Scientist: The target is a glycosyltransferase family 2 protein from Enterobacteriaceae, possibly just one domain of it, and the binder is a 74-residue minibinder.

Target sequence: MSETSLVSVYITTRNRPDMLDRALASLTKQTFRNFEVLICNDNSEAKYLSYYTNVIEKYNNSFNGLVYIVNENTMGACYSRNILIHQAKGEFVTGLDDDDYFFRKDLNFLFHLVS

Starting design: MKYNFEDAEVLLLKKDKDGKIIAALLIVYNDKGEIVYFVWIGEISPGVDYYDIAKNEKDLTKEESEEEIKKAIQ

The predicted pose of the binder on its target:
């Protein structure tokens, strides 16, 4: 299975578990399947903890890999993205930096580039 | 050409076998969410230098932009 390029999709999130759920749901609908997902929860408020746990459990078996990291302090999107990029195993890395602008990037285009 | 990287979004990163970032595609959107400008940077991090693949965005269709990006990642 050495001919398929792995893509790593990173998602940073804070206080928006519903938006993370929508992003992950959208990724499950992609026709290209050789990607892993990496998520950094940037120290969301405690009231969101169970919601995030539920979202992560919901998608635990939906991808070729799911990494979930929680920052102990609010560090911002740039810091969180860099953590995920360092851990990404894919030859190509792309992601979502702003949950409010859900899937502005055309992931179909990006996945076709690596095919 | 010189660009302000603070306003650019990273569309795609390419890593080598050692995990080093060796190329990046940066993208700028207009207020309607349409692609306005592309820059392909083919150098290794941590600094990203512009390689000029910029096109006249006023006349470039989405399909033409995608084709130029595809060529640049080869």
């Amino acid at each position: 299975m050495s001919e398929t390029s792995l893509v790593s999709v990173y998602i940073t999130t804070r206080n928006r578990p519903d938006m993370l759920d929508r992003a992950l749901a959208s990724l499950t609908k992609q026709t290209f399947r050789n990607f892993e997902v990496l998520i950094c929860n940037d120290n969301s408020e405690a009231k969101y903890l169970s919601y995030y746990t539920n979202v992560i459990e919901k998608y635990n078996n939906s991808f070729n890999g799911l990494v979930y990291i929680v920052n102990e302090n609010t560090m911002g999107a740039c810091y969180s993205r860099n953590i995920l990029i360092h851990q990404a195993k894919g030859e190509f890395v792309t992601g979502l930096d702003d949950d409010d602008y859900f899937f502005r990037k055309d992931l179909n285009f990006l996945f076709h580039l690596v095919s | 050409m010189k660009y302000n990287f603070e306003d650019a979004e990273v569309l795609l990163l390419k890593k080598d076998k050692d995990g080093k970032i060796i190329a990046a595609l940066l993208i700028v959107y207009n207020d309607k969410g349409e692609i306005v400008y592309f820059v392909w940077i083919g150098e290794i991090s941590p600094g990203v230098d512009y390689y000029d693949i910029a096109k006249n965005e006023k006349d470039l269709t989405k399909e033409e932009s995608e084709e130029e990006i595809k060529k640049a990642i080869q």

How does this design sit on the target?

Colleague: The prediction cannot place it with any certainty. Every structure and every change in binding we discuss is computed, and none is measured.

Scientist: What happens with L11E, K14F and K15N, all in the binder's second strand?

Colleague: Computed binding goes down. The edits swap a hydrophobic side chain for an acid and remove two positive charges, but neither version docks reliably, so contacts cannot explain the decline. We keep the starting design.

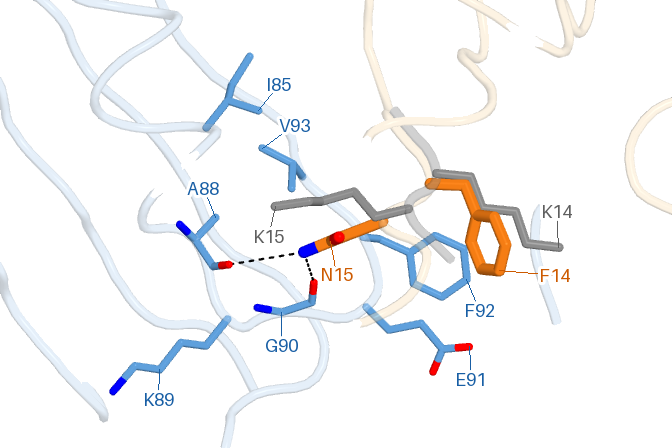
Binder edits K14F and K15N beside target I85, E91, F92 and V93, with old side chains gray, new ones orange and target residues blue. Here and below, any dashes link polar atoms that lie close in one sampled model; only those that persist from model to model count as bonds in the text.

Scientist: And L13P alone, in the same strand?

Colleague: It is predicted to bind worse, and is dropped. The placement remains uncertain. Proline lacks a backbone NH and fits poorly within strands, which may be the cost.

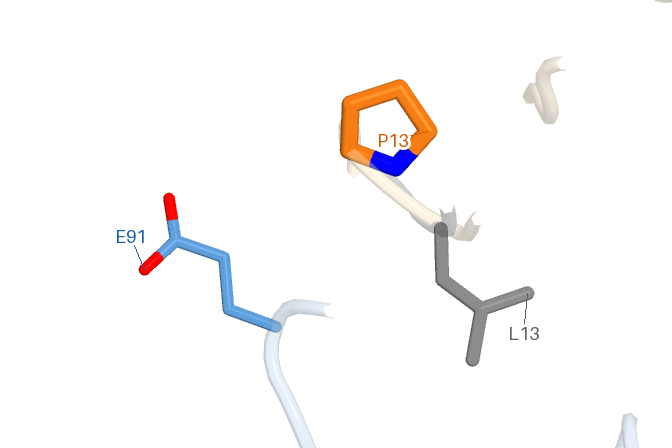
L13P near target E91, with the old binder laid onto the new pose.

Scientist: What about V10R and L12T in that strand, with E66W in the second helix?

Colleague: Predicted affinity is essentially unchanged. Making the strand more polar and the helix more aromatic still yields no dependable pose, so the starting design stays.

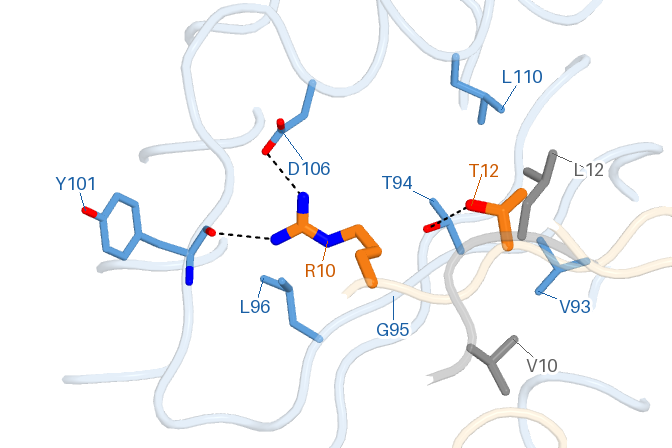
V10R and L12T near target V93, T94, G95 and L110.

Scientist: How do L13W, K15V and E66K fare?

Colleague: The modelled interface deteriorates, and they are set aside. They add bulk and shift a positive charge from strand to helix, but there are no trustworthy contacts to tell us which matters.

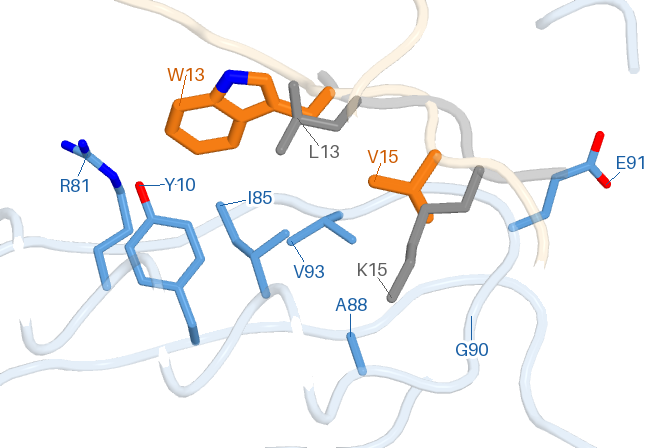
L13W and K15V near target R81, I85, E91 and V93.

Scientist: What does I27R do, in the third strand?

Colleague: Computed binding goes up sharply, and this becomes the running best. The binder now has a defined pose. Its second strand pairs with the target, L13 forming backbone hydrogen bonds with target V93, and K15 with target E91. R27 itself makes no lasting contact, so its effect seems indirect. Replacing a hydrophobic side chain with a charged one might discourage competing arrangements.

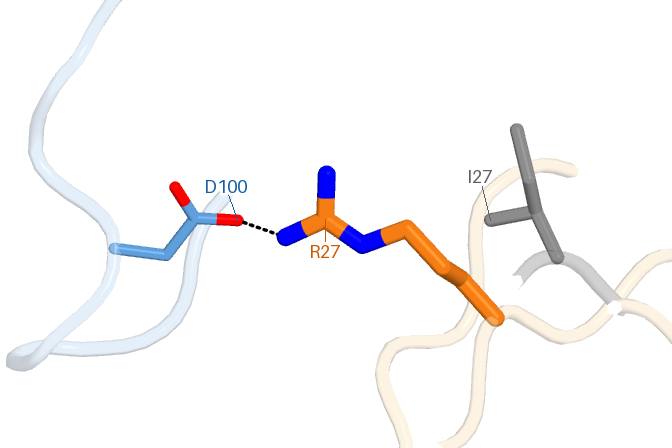
I27R with target D100.

Scientist: Starting from that design, what about L13I and K15W?

Colleague: Predicted affinity decreases steeply, and the pose becomes uncertain. Besides pairing backbones, L13 rested against target I85, while K15 lay against target I85 and V93 and hydrogen-bonded to the backbone of I85 and A88. Tryptophan probably cannot copy that long, flexible reach, though isoleucine's different branching could also contribute. Neither edit is kept.

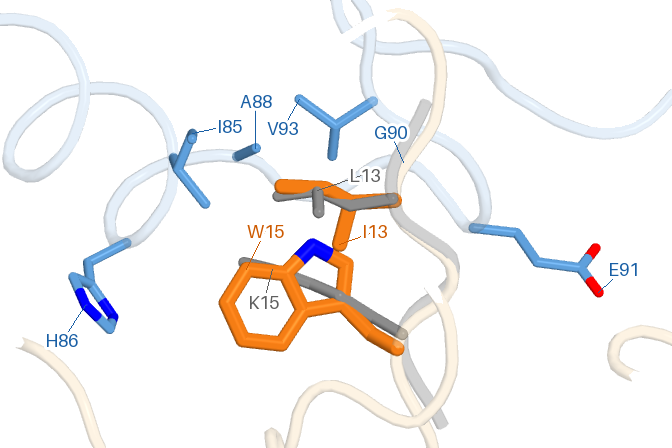
L13I and K15W near target I85, A88, E91 and V93.

Scientist: And I73Y, near the end of the second helix?

Colleague: That design is predicted to bind much worse, so I73 stays. The isoleucine nestled against target F92 and L113, whereas with tyrosine the binder has no reliable placement. A larger ring with a polar hydroxyl may fit that hydrophobic patch poorly.

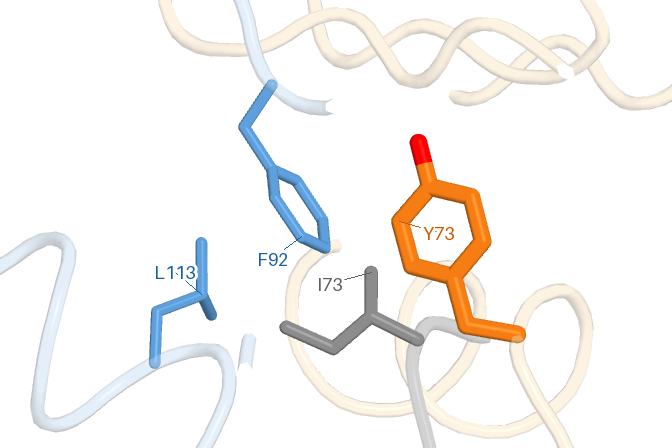
I73Y beside target F92 and L113.

Scientist: What comes of K15E, K62R and I69L?

Colleague: The modelled interface deteriorates badly, the pose is no longer clear, and the edits are discarded. In the second helix, K62 had no persistent contact and I69 only grazed target L113. That makes K15E the likeliest cause, although it is not isolated. Lysine can donate hydrogen bonds to the backbone carbonyls of target I85 and A88, and glutamate cannot.

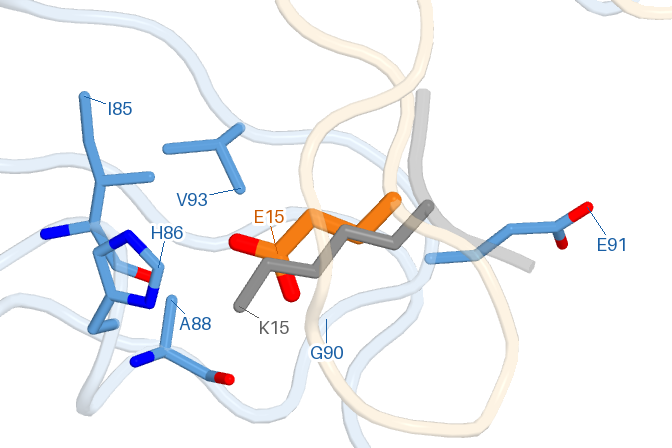
K15E near target I85, A88 and E91.

Scientist: What about E9G and K15D, with Y50F in the first helix?

Colleague: Computed binding goes down a long way, again without a settled pose, so the running best stands. E9 only brushed target G95, and Y50 lightly touched target R81 and N82. Aspartate at 15 is short and negative, so it probably forfeits the lysine's hydrogen bonds. Glycine may also loosen the strand.

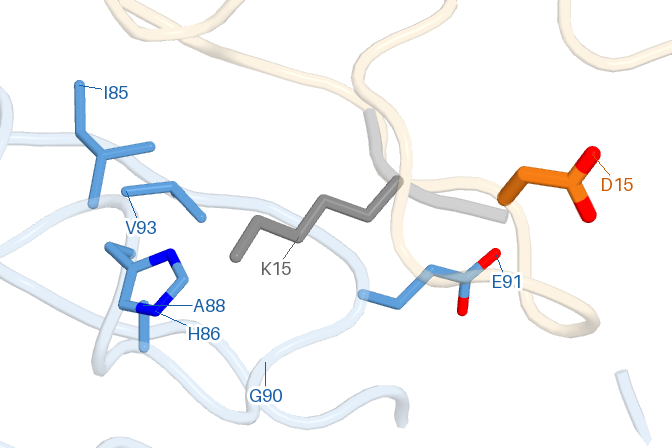
K15D near target I85, A88 and E91.

Scientist: And E9Y, L13I and I73S?

Colleague: The combination is computed to be strongly unfavorable and is not kept. Its placement is uncertain. E9 had little contact to lose, but L13 covered target I85, and I73 covered target F92 and L113. A small, polar serine would leave the latter patch bare. Both designs containing L13I fare badly, yet neither has it alone.

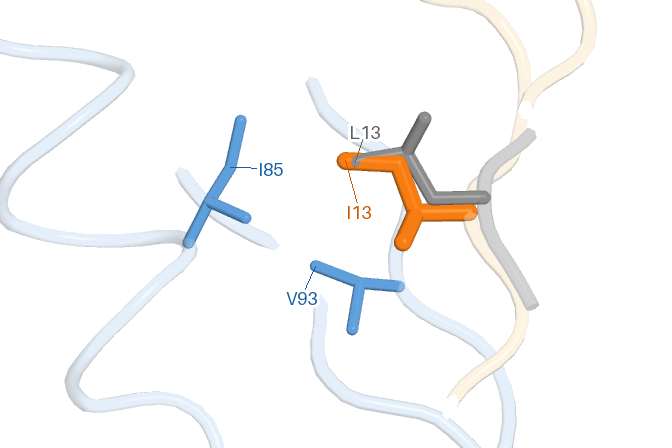
L13I beside target I85 and V93.

Scientist: What happens with E6N, in the loop before the second strand, and L12R?

Colleague: Predicted affinity decreases greatly, and we drop both. E6 only skimmed target C78, while L12 sat against target F92 and L110. The new design cannot be placed reliably, plausibly because arginine brings a charge into that hydrophobic patch.

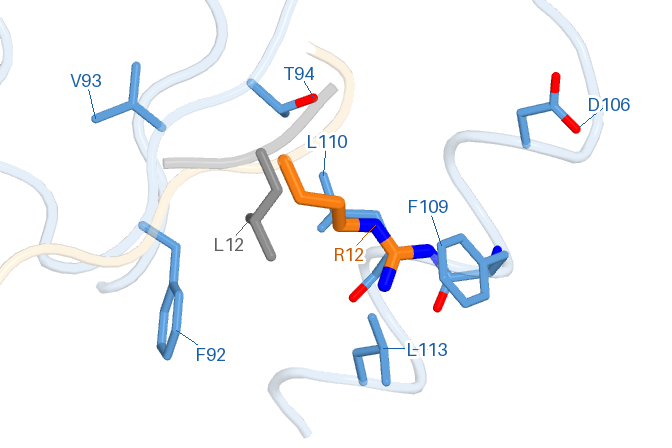
L12R near target F92, L110 and L113, with the variant laid onto the earlier design's pose.

Scientist: How about P46E and G47D in a loop, with K62P in the second helix?

Colleague: The design is predicted to bind worse and is left behind. None of the old residues held a consistent contact. Now E46 lies against target H86, D47 hydrogen-bonds to target N82, and P62 meets target F109, so contacts don't explain the result. Reshaping the loop or putting proline in a helix may cost more than those contacts return.

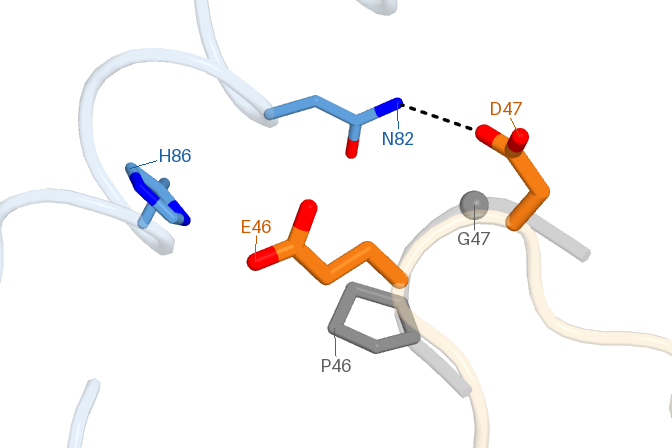
P46E and G47D beside target N82 and H86.

Scientist: What do E6V and Y50F give?

Colleague: Computed binding holds about level, so the running best is unchanged. V6 grazes target C78 as E6 did, along with R81 and D97. At 50, the light touch moves from target R81 and N82 to I85. Binder F5 and V10 gain backbone hydrogen bonds to target R81 and T94, respectively, with no net benefit. Since Y50F is tolerated here, it probably was not the main problem alongside E9G and K15D.

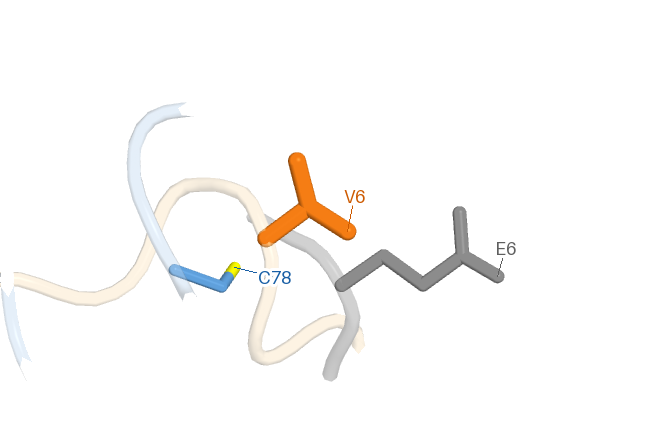
E6V beside target C78.

Scientist: And P46F with E66G?

Colleague: The modelled interface deteriorates, and neither is carried forward. F46 gains contact with target I85, and binder G47 makes a backbone hydrogen bond to target N82. However, E66 lay against target F109, whereas G66 just brushes target L113, and binder K14 loses its packing with target E91. Glycine may weaken the helix, and the loop may miss its proline.

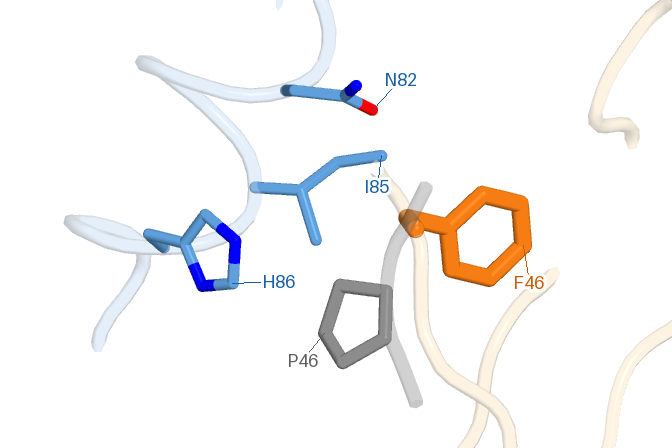
P46F near target N82, I85 and H86.

Scientist: What about L11I in the second strand and S45D in the loop?

Colleague: Predicted affinity stays much the same, so we keep the running best. Either residue at 11 hydrogen-bonds to target T94 through its backbone, which may explain the tolerance. Neither residue at 45 engages the target consistently. Binder F5 and E6 gain hydrogen bonds to target R81, and E6 another to A77, while K14 loses its packing with target E91.

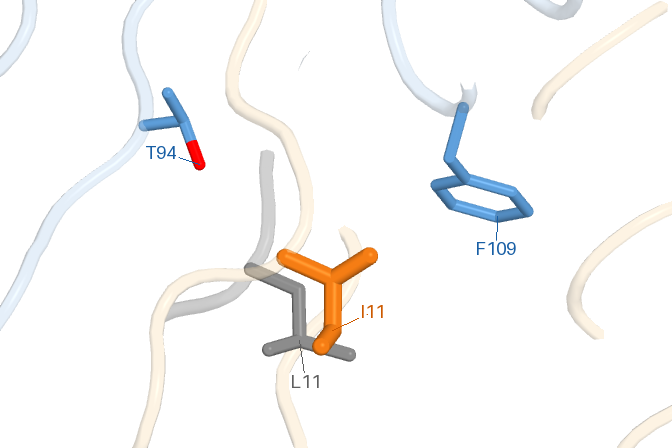
L11I near target T94 and F109.

Scientist: What is the effect of E9H, L12K and L13D?

Colleague: Computed binding goes down heavily, the pose becomes indeterminate, and the edits are rejected. E9 had only a faint contact with target G95. The leucines, though, covered target F92, L110 and I85, and charged replacements probably suit those nonpolar surfaces poorly.

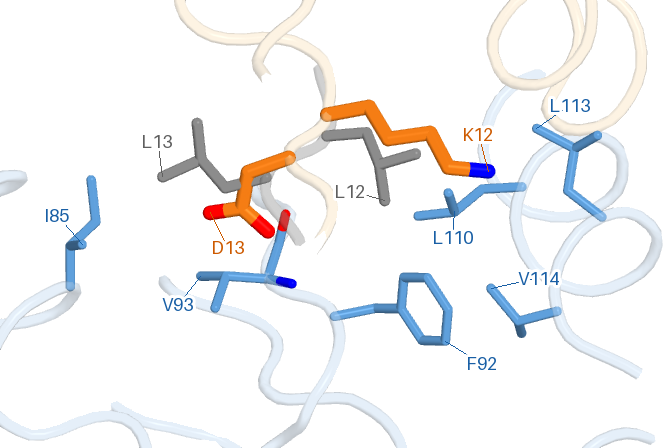
L12K and L13D near target I85, F92 and L110, with the variant laid onto the earlier design's pose.

Scientist: And L12I, G47E and I69F?

Colleague: The modelled interface improves greatly, and all three enter the running best. I12 keeps the leucine's contacts with target F92 and L110 and adds L113. E47 has no stable contact, and F69 grazes target V114 where I69 grazed L113. Binder F5 gains a backbone hydrogen bond to target R81, and E6 hydrogen-bonds to target A77 and rests against C78. Meanwhile, binder K15 loses its packing with target V93, and I73 with target F92. The binder may have settled differently, but no single edit can take the credit.

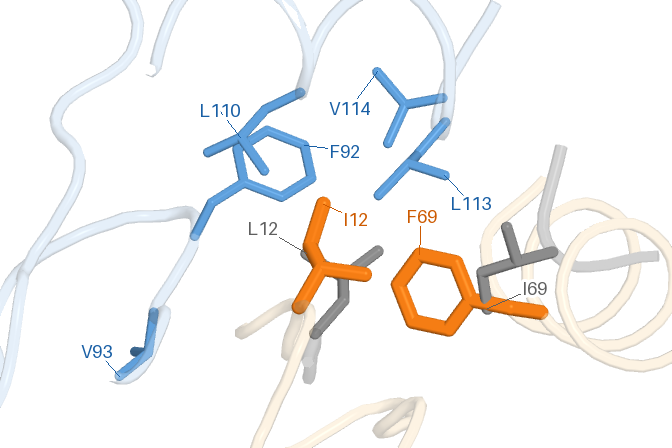
L12I and I69F near target F92, L110, L113 and V114.

Scientist: What if I12L restores the leucine, together with I41K in a loop?

Colleague: Predicted affinity increases, making this the running best. L12 touches the same target residues as I12, so isoleucine was not needed to reach L113. Neither residue at 41 holds onto the target. Elsewhere, binder E6 now lies against target G76 and A77, and binder I44 against target N82. Lysine may suit position 41 better or adjust the loop, but the two edits cannot be separated.

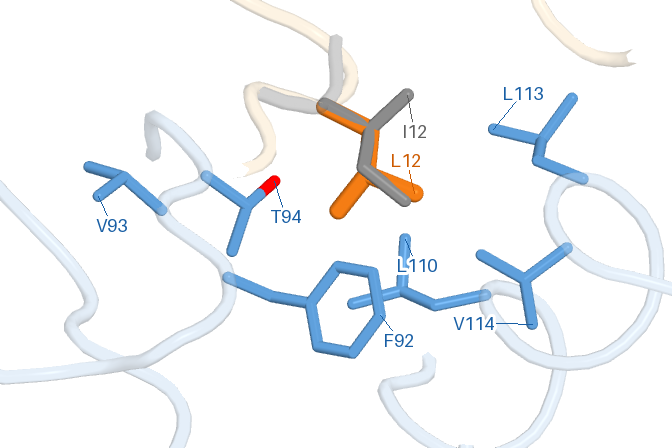
I12L near target F92, L110 and L113.

Scientist: What does P46L do to that design?

Colleague: It is predicted to bind far worse, so proline stays. P46 rested against target Y79, whereas L46 meets target I85. Three other binder residues lose packing: E6 with target G76, L25 with target L113, and I44 with target N82. Designs with glutamate or phenylalanine here also declined, though with other edits present. Proline's rigidity may hold the loop in a useful shape.

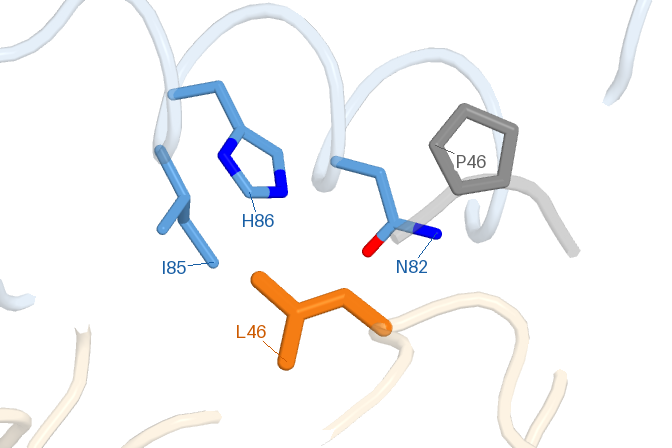
P46L near target N82, I85 and H86, with the old binder laid onto the new pose.

Scientist: Which design is best overall?

Colleague: The one carrying I27R, I41K, G47E and I69F. It is predicted to bind far better than the start, with a well-defined interface, although none of those four residues is among its main contacts.

Final design: MKYNFEDAEVLLLKKDKDGKIIAALLRVYNDKGEIVYFVWKGEISPEVDYYDIAKNEKDLTKEESEEEFKKAIQ

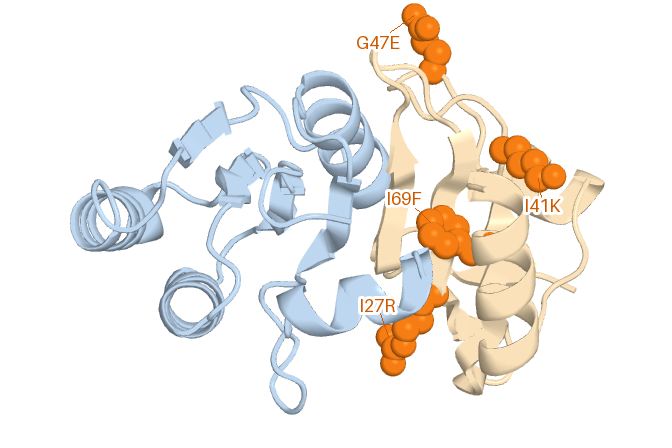
The whole final complex, with the target pale blue, the binder pale orange and side chains that differ from the start as orange spheres.

Scientist: So what does this target want from a binder?

Colleague: The predictions favor a strand that pairs with the target's own. Binder V10, L13 and K15 form backbone hydrogen bonds with target G95, V93 and E91, respectively, and L11 bonds to target T94. Along that strand, they favor leucine or isoleucine at 12 against target F92, L110 and L113, and leucine at 13 against I85 and V93. Lysine at 14 forms a salt bridge with target E91, and lysine at 15 reaches the backbone of I85 and A88. Binder E9 pairs with target K105, though it also sits near the like charges of D97 and D100.

On one flank, binder F5, E6 and A8 hydrogen-bond through their backbones to target R81, while I44, S45 and Y50 gather around target N82 and P46 meets Y79. On the other, binder L25, E66 and K70 lie against target L113, the latter two also hydrogen-bonding to H112, and I73 covers V114.

Away from the main contacts, the predictions favor arginine over isoleucine at binder position 27. They argue against leucine at 46, tyrosine at 73 and proline at 13. Less directly, because the edits came in groups, they also argue against charges at 12 or 13 and against replacing the lysine at 15.